# Side-chain swaps in a minibinder against a TIGR02444 family protein

The target was a TIGR02444 family protein from Pseudomonadota.

Target sequence: MNHVKPVSRQDAWNFIVARYRDLTPDELKYLHGQQDAHGLDIVLHLFQAYSALRLGRSLTPDEVASAGSQIAGWRSEVILPLRRLHRALKDPPGFAPVPPESAQALRILIARAELEAEQVELYALCDWLSSMAAAQIHGADQPHR

Starting binder sequence: VPTLKKLVNALFFLGLSDDAVEFLEANKDRGLTDEEAQAKFIRFTTERYGEDETEDLLAEARA

The predicted pose of the binder on its target:
Amino acid sequence: MNHVKPVSRQDAWNFIVARYRDLTPDELKYLHGQQDAHGLDIVLHLFQAYSALRLGRSLTPDEVASAGSQIAGWRSEVILPLRRLHRALKDPPGFAPVPPESAQALRILIARAELEAEQVELYALCDWLSSMAAAQIHGADQPHR
Amino acid sequence: VPTLKKLVNALFFLGLSDDAVEFLEANKDRGLTDEEAQAKFIRFTTERYGEDETEDLLAEARA
């Protein structure tokens, strides 16, 4: 008999933060380059490692696509607009009469909001994974492996 | 005292990746002690973000 372990939001967040912090600066430069050039979702990337390494639940390509679909609205309507604002404030063309120091202070608040929004994405992925596992149990009348 | 790696990674973690690369490239391969790297980091971040944000970034680098 297999028991479905609940997916802890805090455990998942702690894992991906620890994994991120353990990357070298060159690895982080590469990863953020992939985000910028190719739209890599770093949170989803790290969540796949969490599922595989911490939970023993390697996600299939179809499951990864489903996870992406679940959080696509949040990414497109919240995370990416925050990231665009953060970038706009980093190298401003000048927003006279707005003082540069006021724009820079706002840039930091936007970057923190973006990080918060990424944590919300991670929590949603945890909830999705828990719901997927529960649905598989309800939909299966046959022994599983 | 945080290492250069931890200081740079704090900038990346809080979404300041272009600043993280700038700080890394300016300070890598200079033979800095951890204390020298921290002093340069404090100056770099305080000039850009102020003292309150610098303290938050140092806390992140220590985590």
């Amino acid at each position: 008999m297999n028991h479905v372990k609940p997916v802890s939001r805090q455990d998942a967040w702690n894992f991906i933060v620890a994994r991120y912090r353990d990357l070298t600066p060159d690895e982080l430069k590469y990863l953020h380059g992939q985000q910028d050039a190719h739209g890599l979702d770093i949170v989803l990337h790290l969540f796949q490692a969490y599922s595989a390494l911490r939970l023993g639940r390697s996600l299939t390509p179809d499951e990864v696509a489903s996870a992406g679909s679940q959080i696509a609205g949040w990414r497109s309507e919240v995370i990416l607009p925050l990231r665009r604002l953060h970038r706009a404030l980093k190298d401003p063309p000048g927003f006279a009469p707005v003082p540069p120091e006021s724009a820079q202070a706002l840039r930091i608040l936007i970057a923190r909001a973006e990080l918060e929004a990424e944590q919300v994405e991670l929590y949603a992925l945890c909830d999705w994974l828990s719901s997927m596992a529960a649905a598989q149990i309800h939909g299966a009348d046959q022994p599983h492996r | 005292v945080p290492t250069l790696k931890k200081l740079v990674n704090a900038l990346f973690f809080l979404g300041l990746s272009d600043d993280a690369v700038e700080f890394l490239e300016a300070n890598k391969d200079r033979g800095l002690t951890d204390e020298e790297a921290q002093a340069k980091f404090i100056r770099f971040t305080t000039e850009r973000y102020g003292e309150d944000e610098t303290e938050d970034l140092l806390a992140e680098a220590r985590a």

Nothing was measured in the laboratory: all structures and effects on binding are a model's predictions.

## Step 1: F12T

With F12T, in the binder's first helix, predicted binding was weaker. Phe12 had rested against the target's Tyr20, Leu28, Lys29 and His32, with a backbone hydrogen bond to Tyr20. The threonine variant could not be placed reliably on the target, perhaps because a small polar side chain cannot cover the same surface as a ring. The starting design remained the running best.

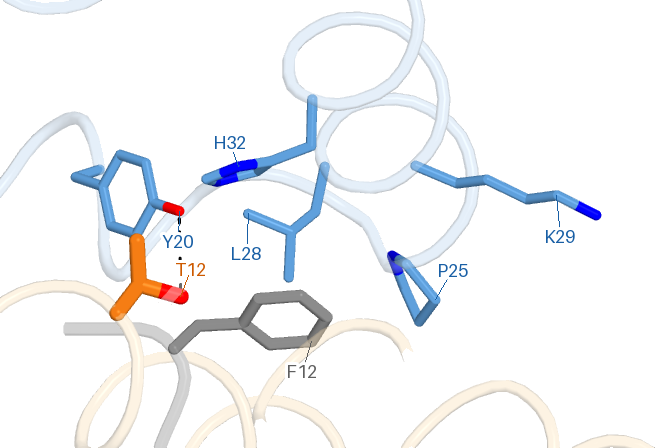
F12T beside target Tyr20, Leu28, Lys29 and His32, with the old side chain in gray, the new one in orange and target residues in blue. In every panel, a dashed line is a polar contact in that particular model; the text counts only contacts that most of the models share.

## Step 2: L24W

The L24W variant, altered in the second helix, was predicted to bind far more tightly. Leu24 had lain against target Pro25. Tryptophan kept that contact and added a hydrogen bond to target Asp26. An indole offers both a flat face for proline and an NH for a carboxylate, which probably outweighed the new proximity of binder Glu25 to the similarly charged Asp26. This variant became the running best.

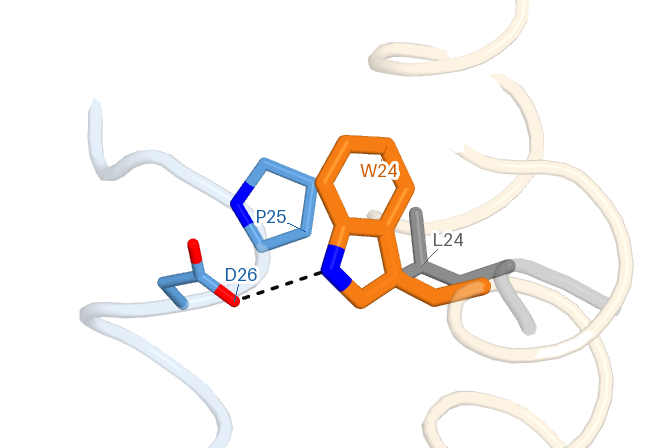
L24W with target Pro25 and Asp26.

## Step 3: D19E, R48H and Y49F

Computed binding went up when D19E, in the second helix, was combined with R48H and Y49F in the third. Binder Asp19 had formed salt bridges with target Lys90 and Arg107, whereas Glu19 kept only the latter. Binder residue 48 grazed target Gln104 both before and after. Without its hydroxyl, the ring at 49 shifted from Gln104 to target Ile108, a natural hydrophobic partner. Binder Ser17 also gained a hydrogen bond to target His32. No swap could be credited alone, and all three were carried forward.

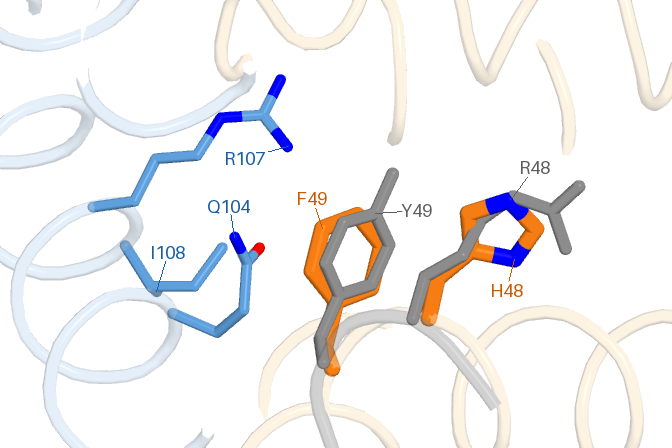
Y49F and R48H near target Gln104, Arg107 and Ile108.

## Step 4: F12V

F12V came out far behind the running best in the prediction and was dropped. The model found no dependable arrangement for the complex. Valine is hydrophobic, but presumably too short to span the target surface from Tyr20 to His32 as the phenyl ring had.

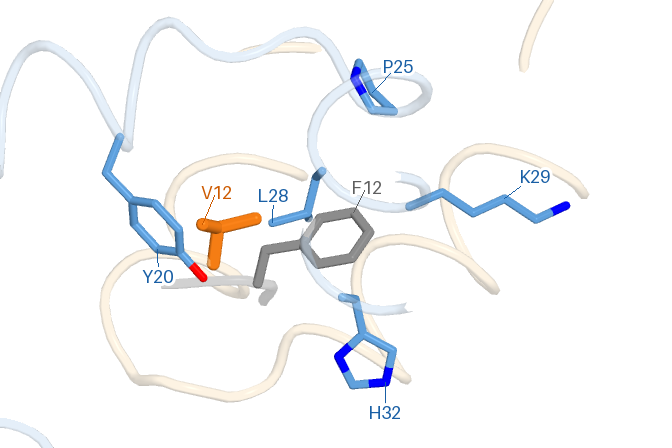
F12V among target Tyr20, Leu28, Lys29 and His32.

## Step 5: V8I, F12Y and S17N

Together, V8I, F12Y and S17N left predicted binding about the same. Binder Ile8 met target Pro25 as valine had. Tyr12 retained the backbone hydrogen bond to target Tyr20 and lay against Leu28, Lys29 and His32, though no longer against Tyr20 itself. Binder Asn17 touched His32 without serine's hydrogen bond.

Elsewhere, the backbone of binder Leu14 gained a hydrogen bond to target His86, while Trp24 lost its bond to target Asp26 and Glu25 parted from target Asp26 and Lys29. Another aromatic ring seemed tolerable at 12, although gains and losses may have cancelled. The swaps were not kept.

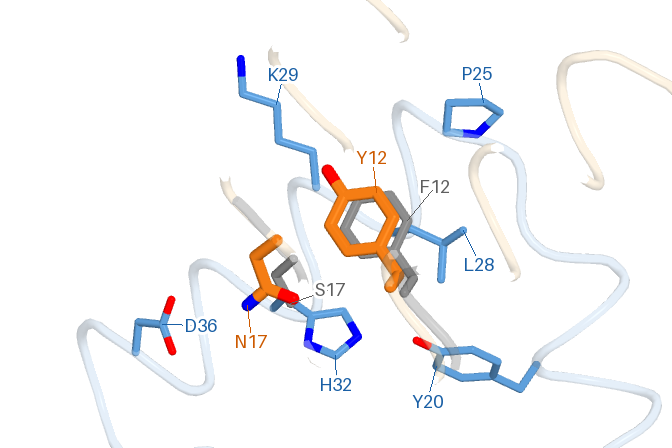
F12Y and S17N with target Tyr20, Leu28, Lys29, His32 and Asp36.

## Step 6: G15A, V21Y and E60Q

The variant carrying G15A, V21Y and E60Q was expected to be a much weaker binder. Alanine at loop position 15, like glycine, hardly reached target His86. Binder Tyr21 kept valine's contact with target Lys29 and added a hydrogen bond to Asp26, but the salt bridge from binder Glu25 to Lys29 disappeared. In the fourth helix, neutral Gln60 only brushed target Arg21 and Arg112, both formerly paired with Glu60. Lost charge pairing was a plausible cause, though the swaps were not separated. The running best stood.

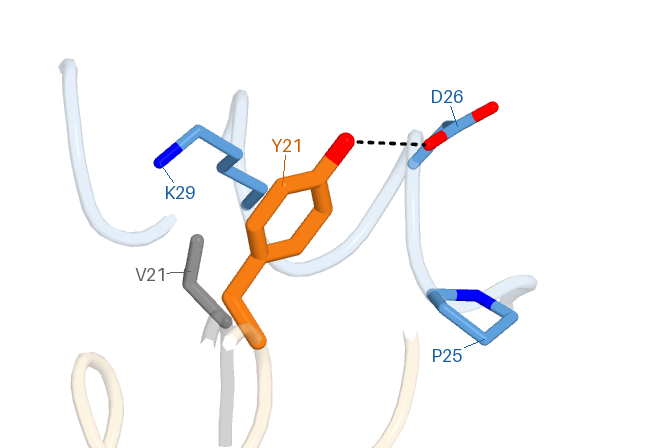
V21Y next to target Pro25, Asp26 and Lys29.

## Step 7: D56E

D56E, in the fourth helix, made no appreciable difference to computed binding. Both acids formed a salt bridge with target Arg112, and the longer glutamate also leaned against it. Binder Phe49 picked up a contact with target Gln104. Charge appeared to matter more than reach here, and the running best kept Asp56.

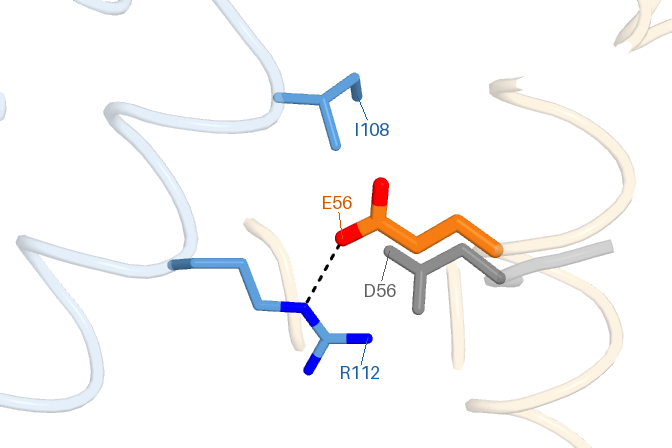
D56E with target Ile108 and Arg112.

## Step 8: F12D

Computed binding went down sharply with F12D. Aspartate formed hydrogen bonds to target Tyr20 and His32 and touched Leu28 and His32, but gave up the ring's packing against Tyr20 and Lys29. Binder Asn9 also lost contact with Leu28, and Trp24 lost its bond to target Asp26. The new hydrogen bonds probably could not repay the loss of the ring and the cost of partly burying a charge. Phe12 stayed.

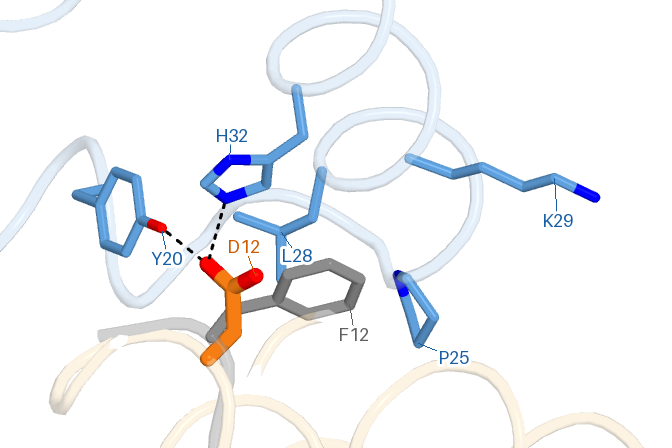
F12D facing target Tyr20, Leu28, Lys29 and His32.

## Step 9: F13R

After F13R, in the first helix, the design was predicted to bind more weakly. Phe13 had occupied a hydrophobic patch made by target Val17, Tyr20 and Leu115. Arginine kept only Tyr20 of these and settled against target Arg21, bringing like charges together. The backbone of binder Ala63 gained a hydrogen bond to Arg21, but Asn9 lost its bond to the Tyr20 backbone and its contact with target Leu28, and Ser17 lost its bond to target His32. Poorer packing and repulsion likely both contributed, and the swap was set aside.

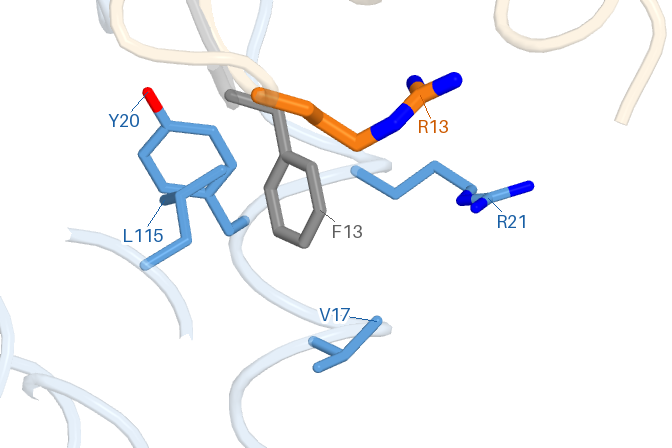
F13R amid target Val17, Tyr20, Arg21 and Leu115.

## Step 10: F12L

Predicted binding was much weaker with F12L, so the running best was unchanged. The modelled complex was too uncertain for leucine's contacts to be read. Since leucine is fairly large and nonpolar, the result suggested that the target surface around Leu28 and His32 called for a flat ring as well as hydrophobicity.

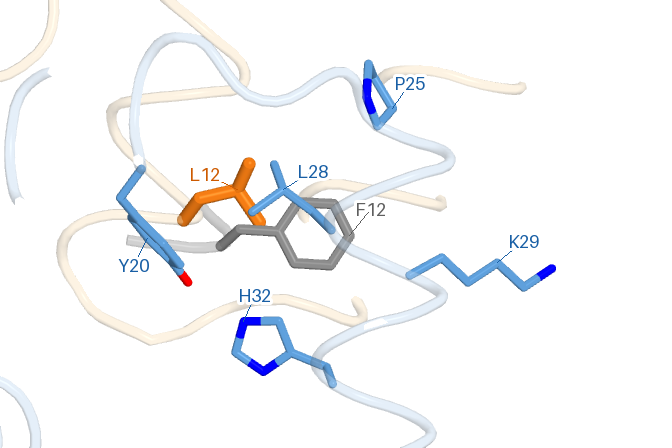
F12L with target Tyr20, Leu28, Lys29 and His32.

## Step 11: E19L, D56A and A63G

The combination of E19L, D56A and A63G came out behind in the prediction. Binder Leu19 and Ala56 made only glancing contact with target Arg107 and Arg112, respectively, where the acids had formed salt bridges. At the binder's end, Gly63 lost alanine's faint contact with target Arg21. Binder Asp18 took over the pairing with Arg107, while Ser17 lost its hydrogen bond to target His32. Removing acids from opposite a basic surface may explain the decline, but no single swap could be blamed. None was retained.

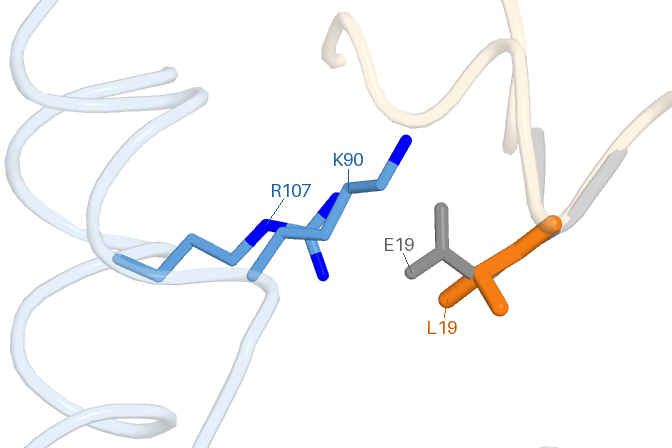
E19L near target Lys90 and Arg107.

## Step 12: L16F

L16F, in the loop after the first helix, came out roughly level in the prediction. Leu16 had touched target His86 and Ile108, and phenylalanine reached Arg107 and Ala111 as well. Binder Ser17 meanwhile lost its hydrogen bond to target His32. The broader contact brought no evident net benefit, and the running best was left as it was.

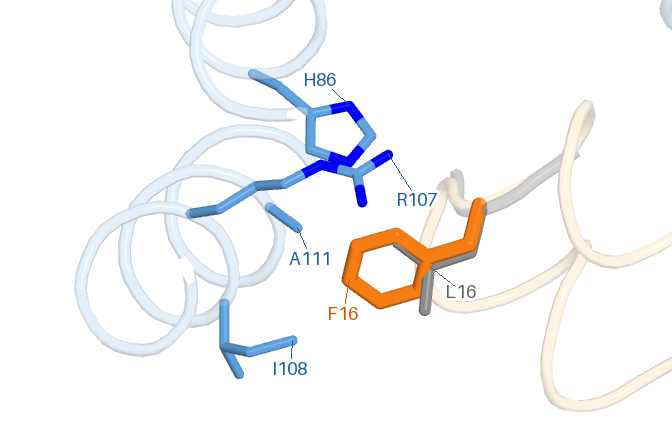
L16F against target His86, Arg107, Ile108 and Ala111.

## Step 13: N9A, F13R and E25D

With N9A, F13R and E25D, the design was predicted to bind far more weakly. Binder Asn9 had hydrogen-bonded to the backbone of target Tyr20 and nestled among Tyr20, Arg21 and Leu28, whereas alanine made no lasting contact. Binder Arg13 touched Tyr20 but lost target Val17 and Leu115. Asp25 preserved the salt bridge to target Lys29 and avoided the nearby Asp26. Farther off, binder Asp56 and Glu60 lost their respective bridges to target Arg112 and Arg21.

The setback exceeded that of F13R alone, implying an added cost from the other swaps, most plausibly N9A. All three were discarded.

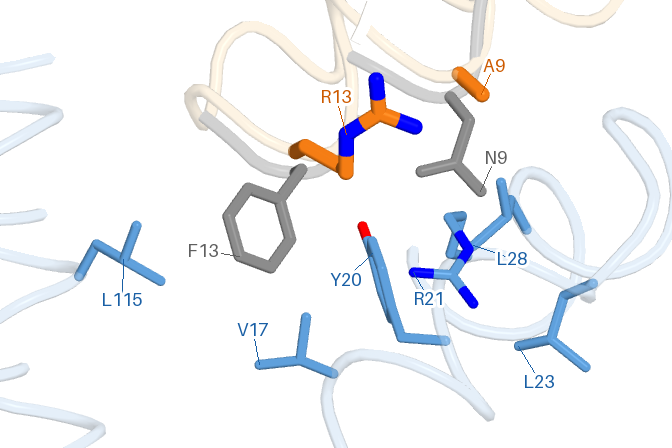
F13R and N9A with target Val17, Tyr20, Arg21, Leu28 and Leu115.

## Step 14: F12I

F12I was expected to give a much weaker binder and was not adopted. No trustworthy placement emerged to show what became of the ring's contacts. Isoleucine, branched close to the backbone, probably shared the other aliphatic residues' inability to stand in for an aromatic face.

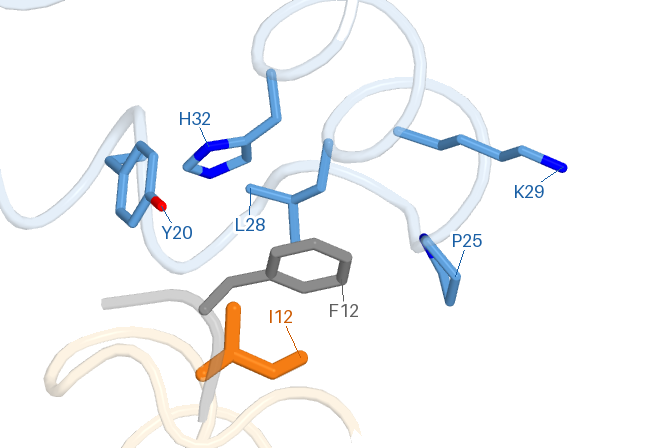
F12I alongside target Tyr20, Leu28, Lys29 and His32.

## Step 15: L16N

Predicted binding was stronger with L16N. The binder's loop exchanged leucine's contacts with target His86 and Ile108 for a hydrogen bond to target Arg107. That arginine also gained a salt bridge with binder Glu53 and a contact with Phe49, while binder Glu19 switched from Arg107 to target Lys90. Binder Asp18 stopped packing against Lys90, and Ser17 lost its hydrogen bond to target His32. A small polar residue may have let the surrounding charges pair more favorably. This variant became the running best.

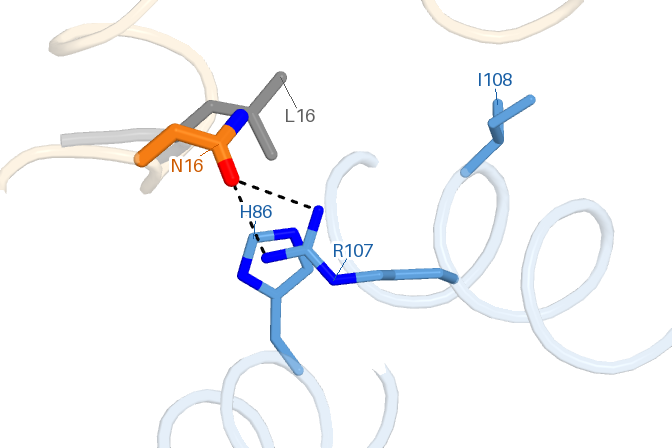
L16N with target His86, Arg107 and Ile108.

## Step 16: W24R

W24R sent computed binding steeply down. Arginine still lay against target Pro25 and replaced the hydrogen bond to Asp26 with a salt bridge. However, binder Glu25 lost its bridge to target Lys29, along with its unfavorable closeness to Asp26. Binder Lys5 gained a hydrogen bond to the backbone of target Arg21, while Asn9 lost its packing against that residue. A complementary charge apparently could not replace the broad, rigid indole, and Trp24 was retained.

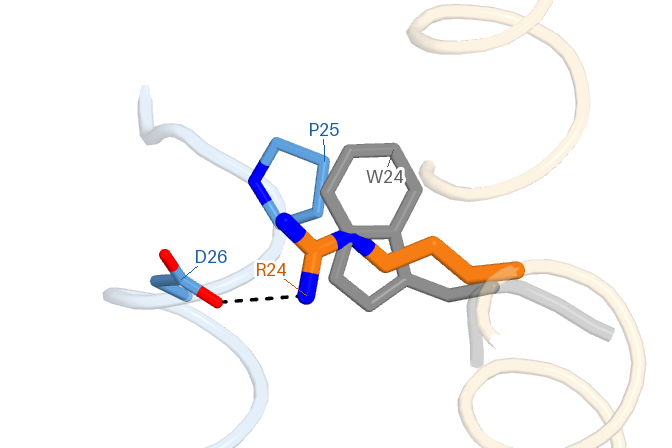
W24R beside target Pro25 and Asp26.

## The final design

The best design overall carried L16N, D19E, L24W, R48H and Y49F, and was predicted to bind far more tightly than the start, with a confidently modelled interface.

Final binder sequence: VPTLKKLVNALFFLGNSDEAVEFWEANKDRGLTDEEAQAKFIRFTTEHFGEDETEDLLAEARA

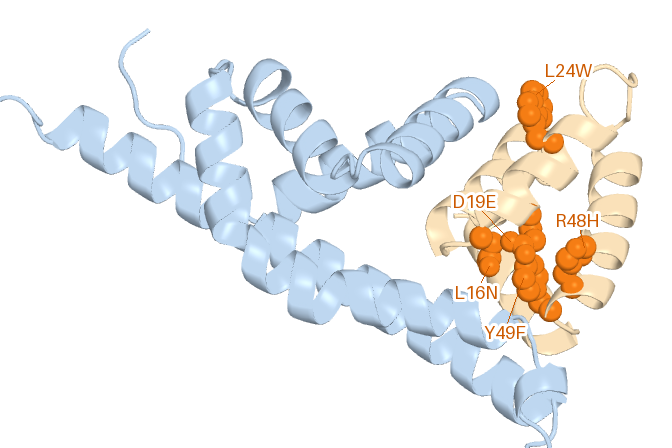
The whole final complex, with the target in pale blue, the binder in pale orange and side chains that differ from the start as orange spheres.

## What the target wants from a binder

The predictions favored aromatic side chains at binder positions 12, 13 and 24. Phe12 covered target Tyr20, Leu28, Lys29 and His32, with tyrosine apparently tolerated in the one combination tried. Phe13 suited the patch of target Val17, Tyr20 and Leu115, and Trp24 combined contact with target Pro25 and a hydrogen bond to Asp26.

Around these rings, the predictions favored polar partners: Asn16 for target Arg107 and probably Asn9 for the target backbone near Tyr20. Binder acids at 18, 19, 25, 53, 56 and 60 met the target's lysines and arginines, although the evidence for needing any of them came from combined swaps.

The changes to avoid, by the same predictions, were aliphatic or small polar residues at binder position 12, arginine at 13 or 24, and probably neutralizing the acids at 19, 56 and 60. Extra contact alone, as with Phe16 or Glu56, left computed binding essentially unchanged.